Side-chain replacements in a minibinder against a TetR-family regulator

A tryptophan in a loop, the only one in the target sequence, marks one edge of a largely helical site lined with hydrophobic side chains and several arginines. The target is a TetR C-terminal domain-containing transcriptional regulator (Proteobacteria type) from Actinomycetes, and the binder has 92 residues. Every structure and every gain, loss or tie described here is calculated, not measured.

Target sequence: MRSAAAAVSSSAAAASVTLFYGRFLQLMTWDPQVRICRLNIAEAERLPGSSTAYFDAVFATTYARLAGYLTEHFDTARADTLAQDLLGRTVLPRLIRTLLTADAVDLAAIREVVSAALPS

Starting binder: SSRAKKALDLSQVIRELENGEPLSKESIRALRRPIRYLDLRVEGHPNPEDENAEELLAEAEAGDGFGELDPDDIEAAEAKEEAEEEAEEAAE

Predicted complex (target, then binder):
């Protein structure tokens, strides 16, 4: 069972991660960003340098920043894996839906997903 | 018109991609700048004891983030990033 200090730290970390991914999803579903993402996907074979630069600027940067934050609050050996798992459980399915459909994104579930994925 | 969309201008990125041009340094910066906002909020926040934490979480859950951003904060971050890049170039 986790100590009271660890429980408080985990609660703060869950709130931080929820806000971070909620705001990142809002960014990625903003119309100009959606258009840019669609353009990079469509042009990936023709413009691989641009698609790589886009991936690095947006996804790799976000990923590295979250992994650094998780290292501060969780087991260092798992921070990279947690960052990948959280991105795959919060942002990517909703982003994929936005890229392929006109449906509105439901951001309300992100808190539940983050809470389930992080230690309590 | 959307003041927030004006402050976060990605039109050069779109033009470069449509024209088949490599993304310029300024376009890469423009793509990274909103991520720096996310980093700032994470690093500067969310402590449950922070009186703004519940508001920030509610904003994330409401789902209208970048349409509702304060353009003054975005413009200040852009100005700071440009000043840092100019200082770095001058030091070289």
């Amino acid at each position: 069972m986790r100590s009271a200090a660890a429980a408080v730290s985990s609660s703060a970390a869950a709130a931080s991660v929820t806000l971070f991914y909620g705001r990142f999803l809002q960014l990625m579903t903003w119309d100009p960003q959606v258009r840019i993402c669609r353009l990079n996907i469509a042009e990936a074979e023709r413009l691989p340098g641009s698609s790589t630069a886009y991936f690095d600027a947006v996804f790799a940067t976000t990923y590295a920043r979250l992994a650094g934050y998780l290292t501060e609050h969780f087991d260092t050996a798992r921070a990279d894996t947690l960052a990948q798992d959280l991105l795959g459980r919060t942002v990517l399915p909703r982003l994929i839906r936005t890229l392929l459909t006109a449906d509105a994104v439901d951001l309300a579930a992100i808190r539940e997903v983050v809470s389930a994925a992080l230690p309590s | 018109s959307s003041r927030a969309k004006k402050a976060l201008d990605l039109s050069q990125v779109i033009r470069e991609l449509e024209n088949g041009e490599p993304l310029s340094k300024e376009s890469i910066r423009a793509l990274r700048r909103p991520i720096r906002y996310l980093d700032l909020r994470v690093e500067g926040h969310p402590n449950p004891e922070d009186e703004n934490a519940e508001e920030l979480l509610a904003e994330a859950e409401a789902g209208d983030g970048f349409g509702e951003l304060d353009p003054d904060d975005i413009e200040a971050a852009e100005a700071k990033e440009e000043a840092e890049e100019e200082a770095e170039e001058a030091a070289e």

In the starting model, the binder's Leu8, Leu10 and Phe66 gather around the target's Trp30. Binder helix 1 lies against the target's Ile36 and Leu39, helix 2 crosses its Phe20, Phe24 and Leu27, and helix 3 runs past its Leu19 and Arg23. All replacements are in the binder, and each mutant is built on and compared with the best design so far.

Asp39→Glu/Arg41→Gln, both in helix 2, gives a predicted gain. Glu39 keeps the salt bridge with the target's Arg65. Gln41 only grazes the target's Leu19, but it removes a positive charge from beside the target's Arg23. The binder's Arg32 also gains hydrogen bonds to the target's Thr62 and Ala57 backbone and packs against its Thr61. Relief of repulsion and a longer acidic side chain could both contribute, and both replacements are carried forward.

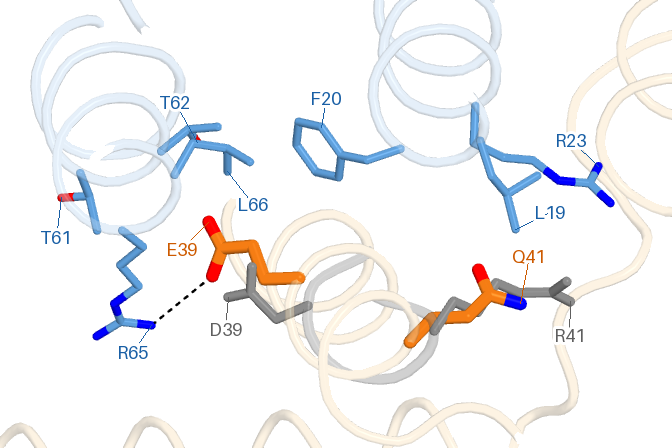
Asp39→Glu/Arg41→Gln near the target's Leu19, Arg23 and Arg65, with old side chains in gray, new ones in orange and target residues in blue. In every panel, a dashed line is a polar contact in that particular model; the text goes by what most predictions agree on, which may be fewer bonds.

Glu39→Asp is inferior by the score. Either acid pairs with the target's Arg65, but the binder's Arg32 loses its newly acquired contacts. Because Gln41 is unchanged, this comparison isolates a preference for glutamate, whose extra methylene may let the salt bridge form with helix 2 better seated. Glu39 stays.

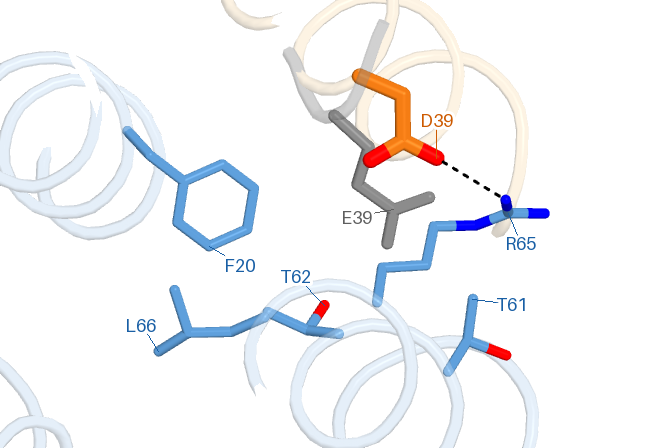
Glu39→Asp with the target's Phe20, Thr61, Thr62 and Arg65.

For Glu61→Trp in helix 3, the predicted effect is neutral. Glutamate rests on the target's Leu107 and Ala108, whereas the indole spreads across its Thr18, Leu19, Gly22, Leu107 and Ile110. The binder's Leu57 meanwhile loses contact with the target's Arg111. The broader coverage brings no net benefit, and the replacement is not kept.

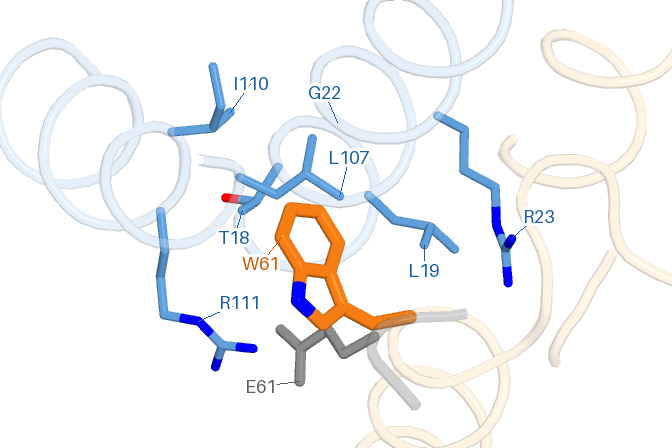
Glu61→Trp with the target's Thr18, Leu19, Gly22 and Leu107, the old binder overlaid on the new pose.

Val42→Pro/Glu81→Gln produces a large predicted loss and is discarded. Val42, in helix 2, packs against the target's Ser16, Phe20 and Tyr69, and Glu81, in helix 4, forms a salt bridge with its Arg65. Neither new residue holds a contact, and the binder's Arg32 loses its hydrogen bonds. Proline may distort the helix and glutamine lacks the charge, but their shares of the loss cannot be separated.

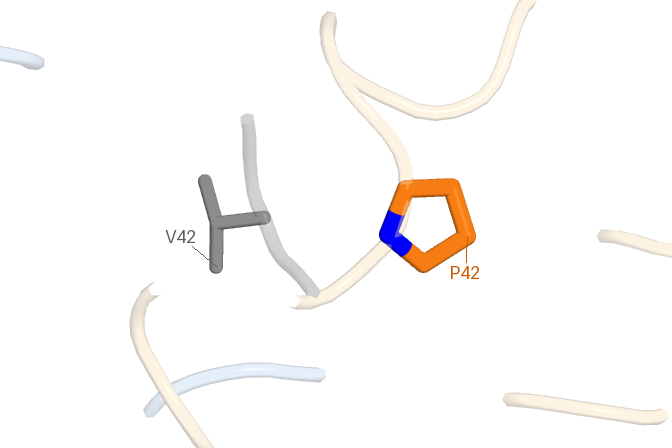
Val42→Pro with the old binder overlaid on the new pose and no target residue near enough to be drawn.

Leu10→Tyr, in the N-terminal loop, is about level by the score. Tyrosine retains the packing on the target's Trp30 and Ile36, reaches its Pro32 and hydrogen-bonds to its Gln33. Losses elsewhere, including that between the binder's Leu31 and the target's Val58, may offset these additions. The position appears to have room for a ring, but Leu10 remains.

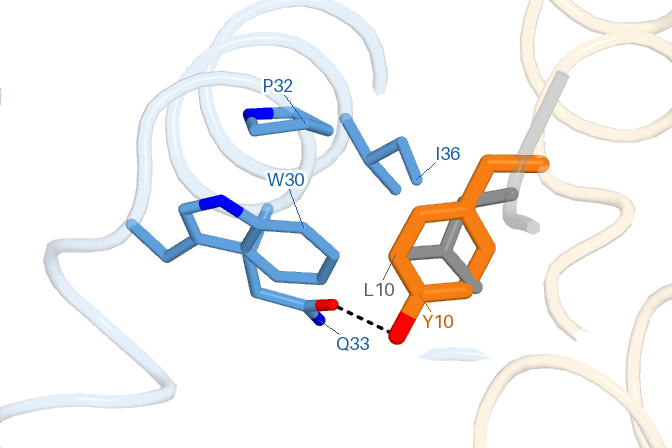
Leu10→Tyr among the target's Trp30, Pro32, Gln33 and Ile36.

Glu49→Asp/Leu57→Pro yields no appreciable predicted change. Loop residue 49 gives up a marginal contact with the target's Ala12. In helix 3, Pro57 only brushes the target's Leu107, where leucine lay against its Arg111, and the binder's Glu54 loses its salt bridge to that arginine. The binder's Leu10 and Leu56 gain packing on the target's Pro32 and Gly22, respectively, which may compensate. Neither replacement is adopted.

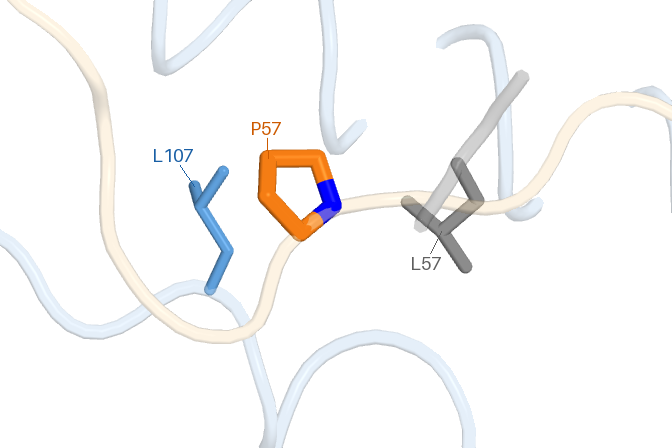
Leu57→Pro near the target's Leu107, the old binder overlaid on the new pose.

The predicted effect of Glu68→Ser is negligible. Neither side chain at this loop position makes a persistent contact with the target, which probably explains why charge and length matter little here. Glu68 is retained.

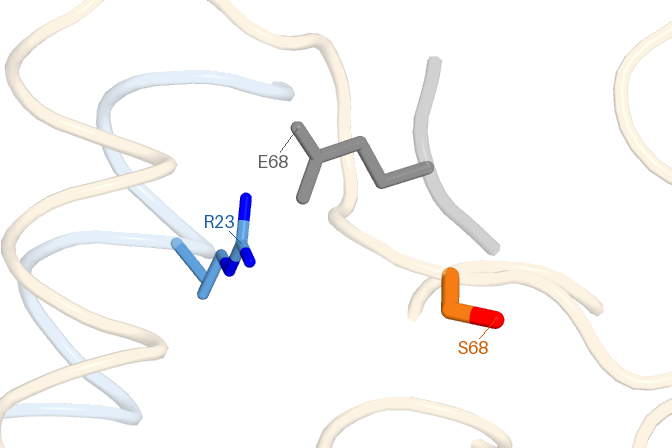
Glu68→Ser with the target's Arg23.

Glu54→Lys/Gly65→Ala ties with the best design so far and is set aside. The charge reversal in helix 3 removes the salt bridge to the target's Arg111, while loop residue 65 grazes the target's Gln26 as either glycine or alanine. This is a second mutant that gives up the Arg111 bridge at no evident cost, suggesting that it is peripheral.

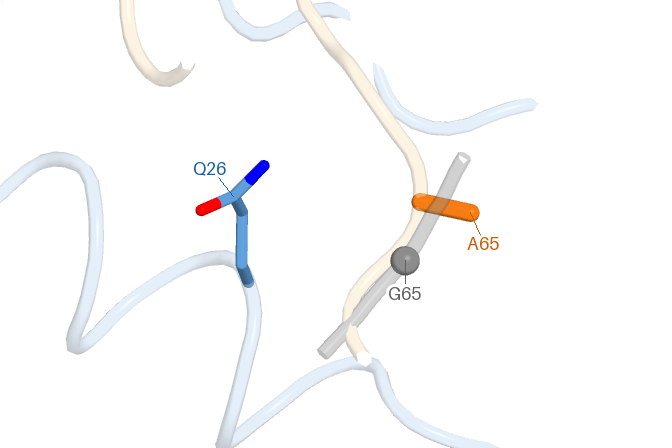
Gly65→Ala beside the target's Gln26.

Pro34→Val, in helix 2, is far inferior by the score. Both residues pack on the target's Leu27, so the direct contact does not explain the result. Nearby, the binder's Leu31 leaves the target's Ile36, and its Arg32 loses contacts with the target's Ala57 and Thr61. Proline may set a local helix geometry that positions these neighbors, and it stays.

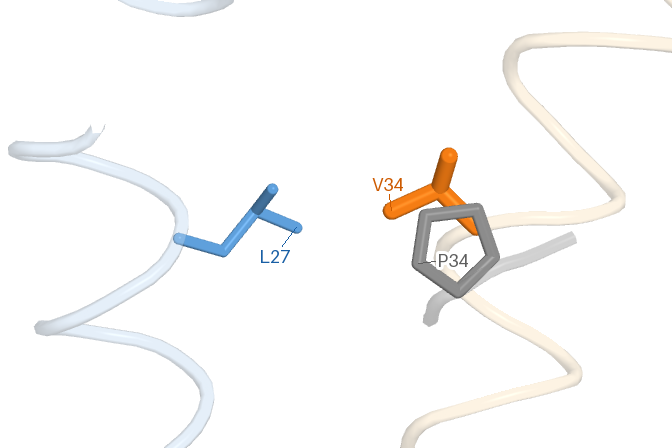
Pro34→Val against the target's Leu27.

With Ala60→Met in helix 3, the predicted effect is positive. Alanine touches only the target's Arg23, whereas methionine also reaches its Leu19 and Gly22. Backbone hydrogen bonds appear from the binder's Gly63 to the target's Gln26 and from its Asp64 to the target's Arg23. The flexible, nonpolar side chain plausibly fills space that alanine leaves open. Met60 is carried forward.

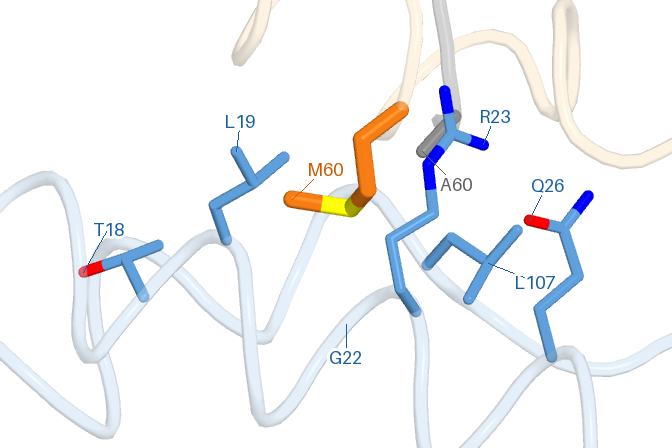
Ala60→Met with the target's Leu19, Gly22, Arg23 and Gln26.

Glu61→Asn is superior by the score. In the Met60 background, glutamate contacts the target's Ala108 and forms a salt bridge with its Arg111. Asparagine instead lies against the target's Gln26, and the pose shifts. The binder's Leu31 and Leu38 gain packing on the target's Ala57 and Leu27, respectively, while its Arg32 trades its earlier hydrogen bonds for one to the target's Thr61. Since tryptophan here was neutral, albeit before Met60, the benefit may come from a short polar side chain allowing the new pose, more than from removal of the charge. Asn61 joins the best design so far.

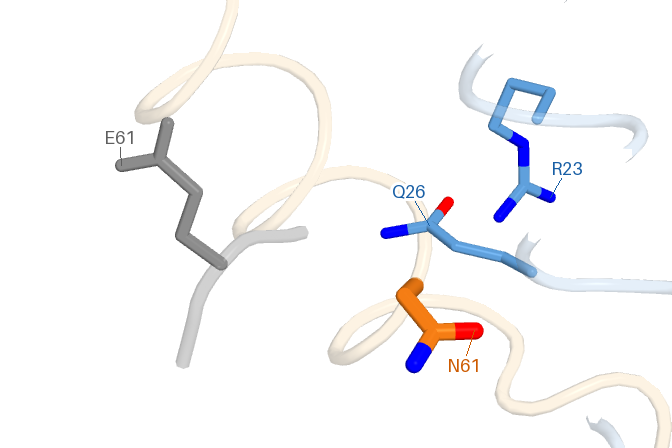
Glu61→Asn with the target's Arg23 and Gln26, the old binder overlaid on the new pose.

A large predicted loss follows Glu81→Tyr, which is dropped. The salt bridge from helix 4 to the target's Arg65 disappears, and tyrosine finds no lasting contact in its place. New packing of the binder's Glu39 on the target's Phe20 and Arg65 does not make up the difference. Together with the earlier mutant containing Gln81, this points to a need for negative charge at this position.

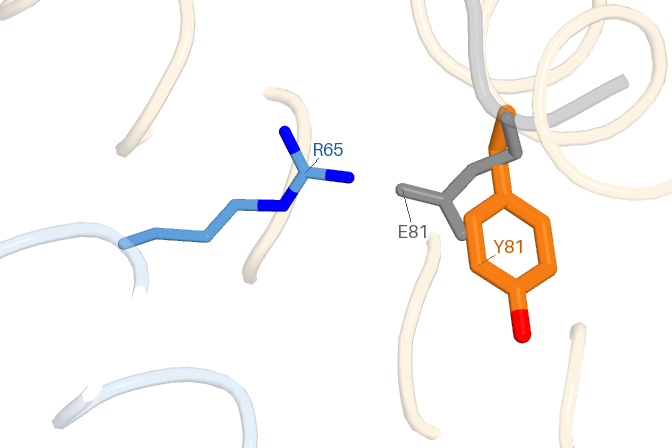
Glu81→Tyr near the target's Arg65.

Ala53→Trp, in helix 3, has a strongly negative predicted effect. Alanine makes only glancing contact with the target's Thr18 and Leu19, while tryptophan packs on its Ala15 and Arg111. The added contacts do not account for the loss, though the ring may be too bulky for helix 3 to sit well. The binder keeps alanine.

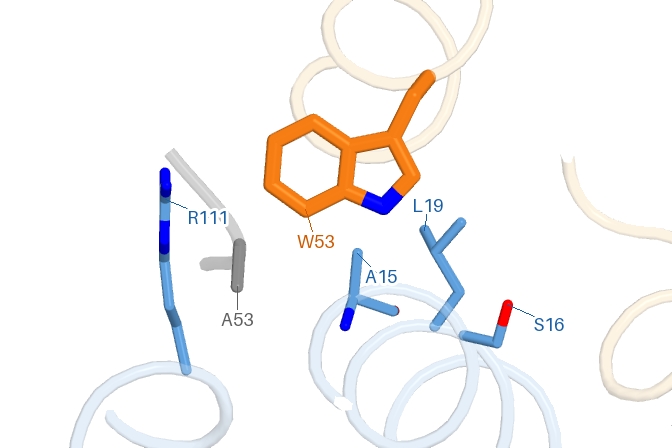
Ala53→Trp with the target's Ala15, Leu19 and Arg111, the old binder overlaid on the new pose.

Leu8→Val/Arg32→Glu is markedly inferior by the score and is not kept. The shorter Val8 still touches the target's Trp30. In helix 2, Glu32 removes a like-charge approach to the target's Arg65 but gives up the hydrogen bond to its Thr61. The salt bridges from the binder's Asp64 to the target's Arg23 and from its Glu81 to the target's Arg65 also vanish. Disruption of this polar network is a possible cause, although neither replacement is tested alone.

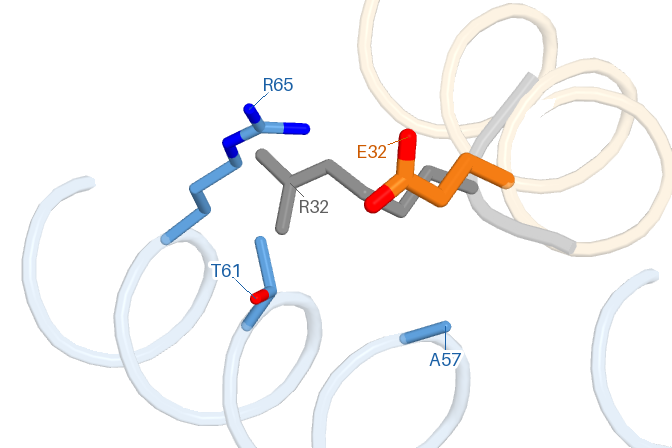
Arg32→Glu with the target's Ala57, Thr61 and Arg65.

Ile35→Leu, in helix 2, results in a large predicted loss. Leucine keeps the packing on the target's Phe24 and Val58 and adds its Thr61. However, the binder's Arg32 loses its hydrogen bond to that threonine, and the binder's Leu23 leaves the target's Tyr54. The two side chains are isomers, so the site probably selects for the β-branched shape of isoleucine, which is retained.

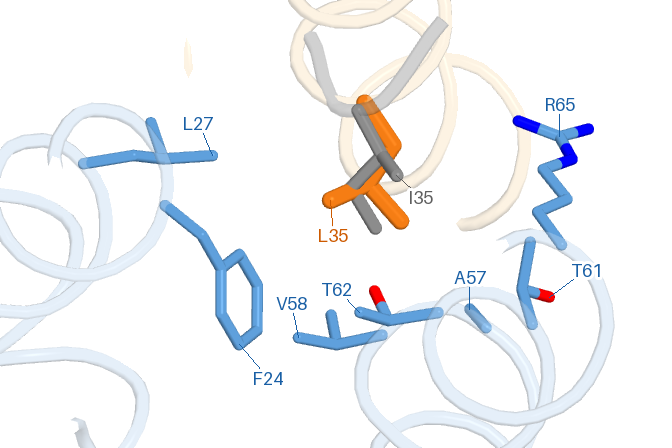
Ile35→Leu among the target's Phe24, Leu27, Val58 and Thr61.

For Phe66→Met, the predicted effect is strongly negative. From the loop after helix 3, phenylalanine contacts the target's Arg23, Gln26, Leu27 and Trp30, and methionine keeps only Trp30. The binder's Gln41 also loses a hydrogen bond to the target's Arg23. A flat, rigid ring seems to span this patch as a flexible chain cannot, and Phe66 stays.

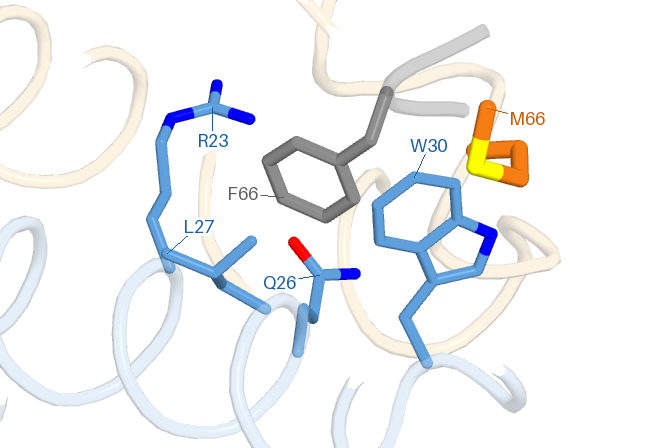
Phe66→Met with the target's Arg23, Gln26, Leu27 and Trp30.

Leu8→Trp, in the N-terminal loop, causes a large predicted loss and is discarded. The indole adds the target's Leu27 to the existing contact with Trp30, but the binder's Gln41 loses its bond to the target's Arg23 and its Val42 leaves the target's Leu19. The extra bulk may displace helix 2. As in the Met66 mutant, the binder's Arg32 regains its bonds to the target's Ala57 and Thr62, so those bonds alone do not signal a superior design.

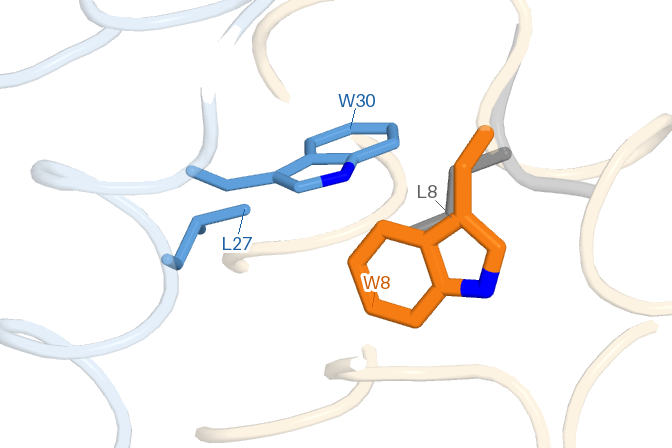
Leu8→Trp beside the target's Leu27 and Trp30.

The best design overall carries Asp39→Glu/Arg41→Gln/Ala60→Met/Glu61→Asn. It is far superior to the start by the score, and its interface is predicted with confidence.

Final binder: SSRAKKALDLSQVIRELENGEPLSKESIRALRRPIRYLELQVEGHPNPEDENAEELLAEMNAGDGFGELDPDDIEAAEAKEEAEEEAEEAAE

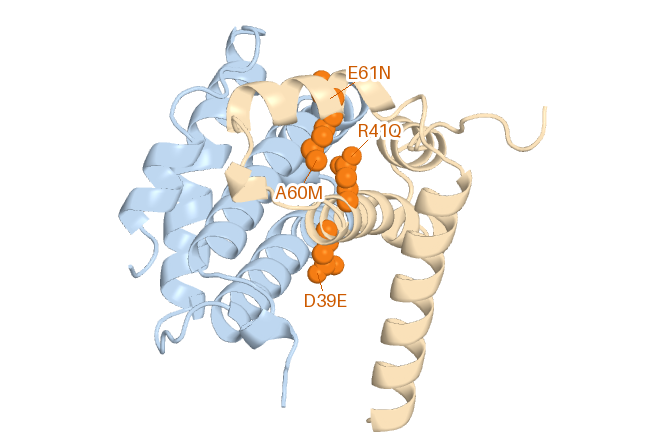
The final complex, with the target in pale blue, the binder in pale orange and side chains that differ from the start as orange spheres.

The predictions favor a closely fitted hydrophobic interface: binder Ile35 against the target's Phe24 and Val58, Pro34 against its Leu27, aromatic Phe66 between its Arg23 and Trp30, and Leu8 on that tryptophan. Binder Leu10 can also be tyrosine, and Val42 is supported only by a double mutant. The binder's Ile14, Leu17, Leu31 and Leu38 pack extensively but are untested.

Around these contacts, the predictions favor an acid at binder position 81 for the target's Arg65, and glutamate over aspartate at 39, although Glu39 has no steady contact in the final pose. Facing the target's Arg23 and Gln26, they favor methionine at 60 and short, polar asparagine at 61, and are consistent with neutral glutamine at 41. Salt bridges to the target's Arg111 appear dispensable. They disfavor tryptophan at binder positions 8 and 53, leucine at 35, valine at 34, and loss of the ring at 66 or the charge at 81.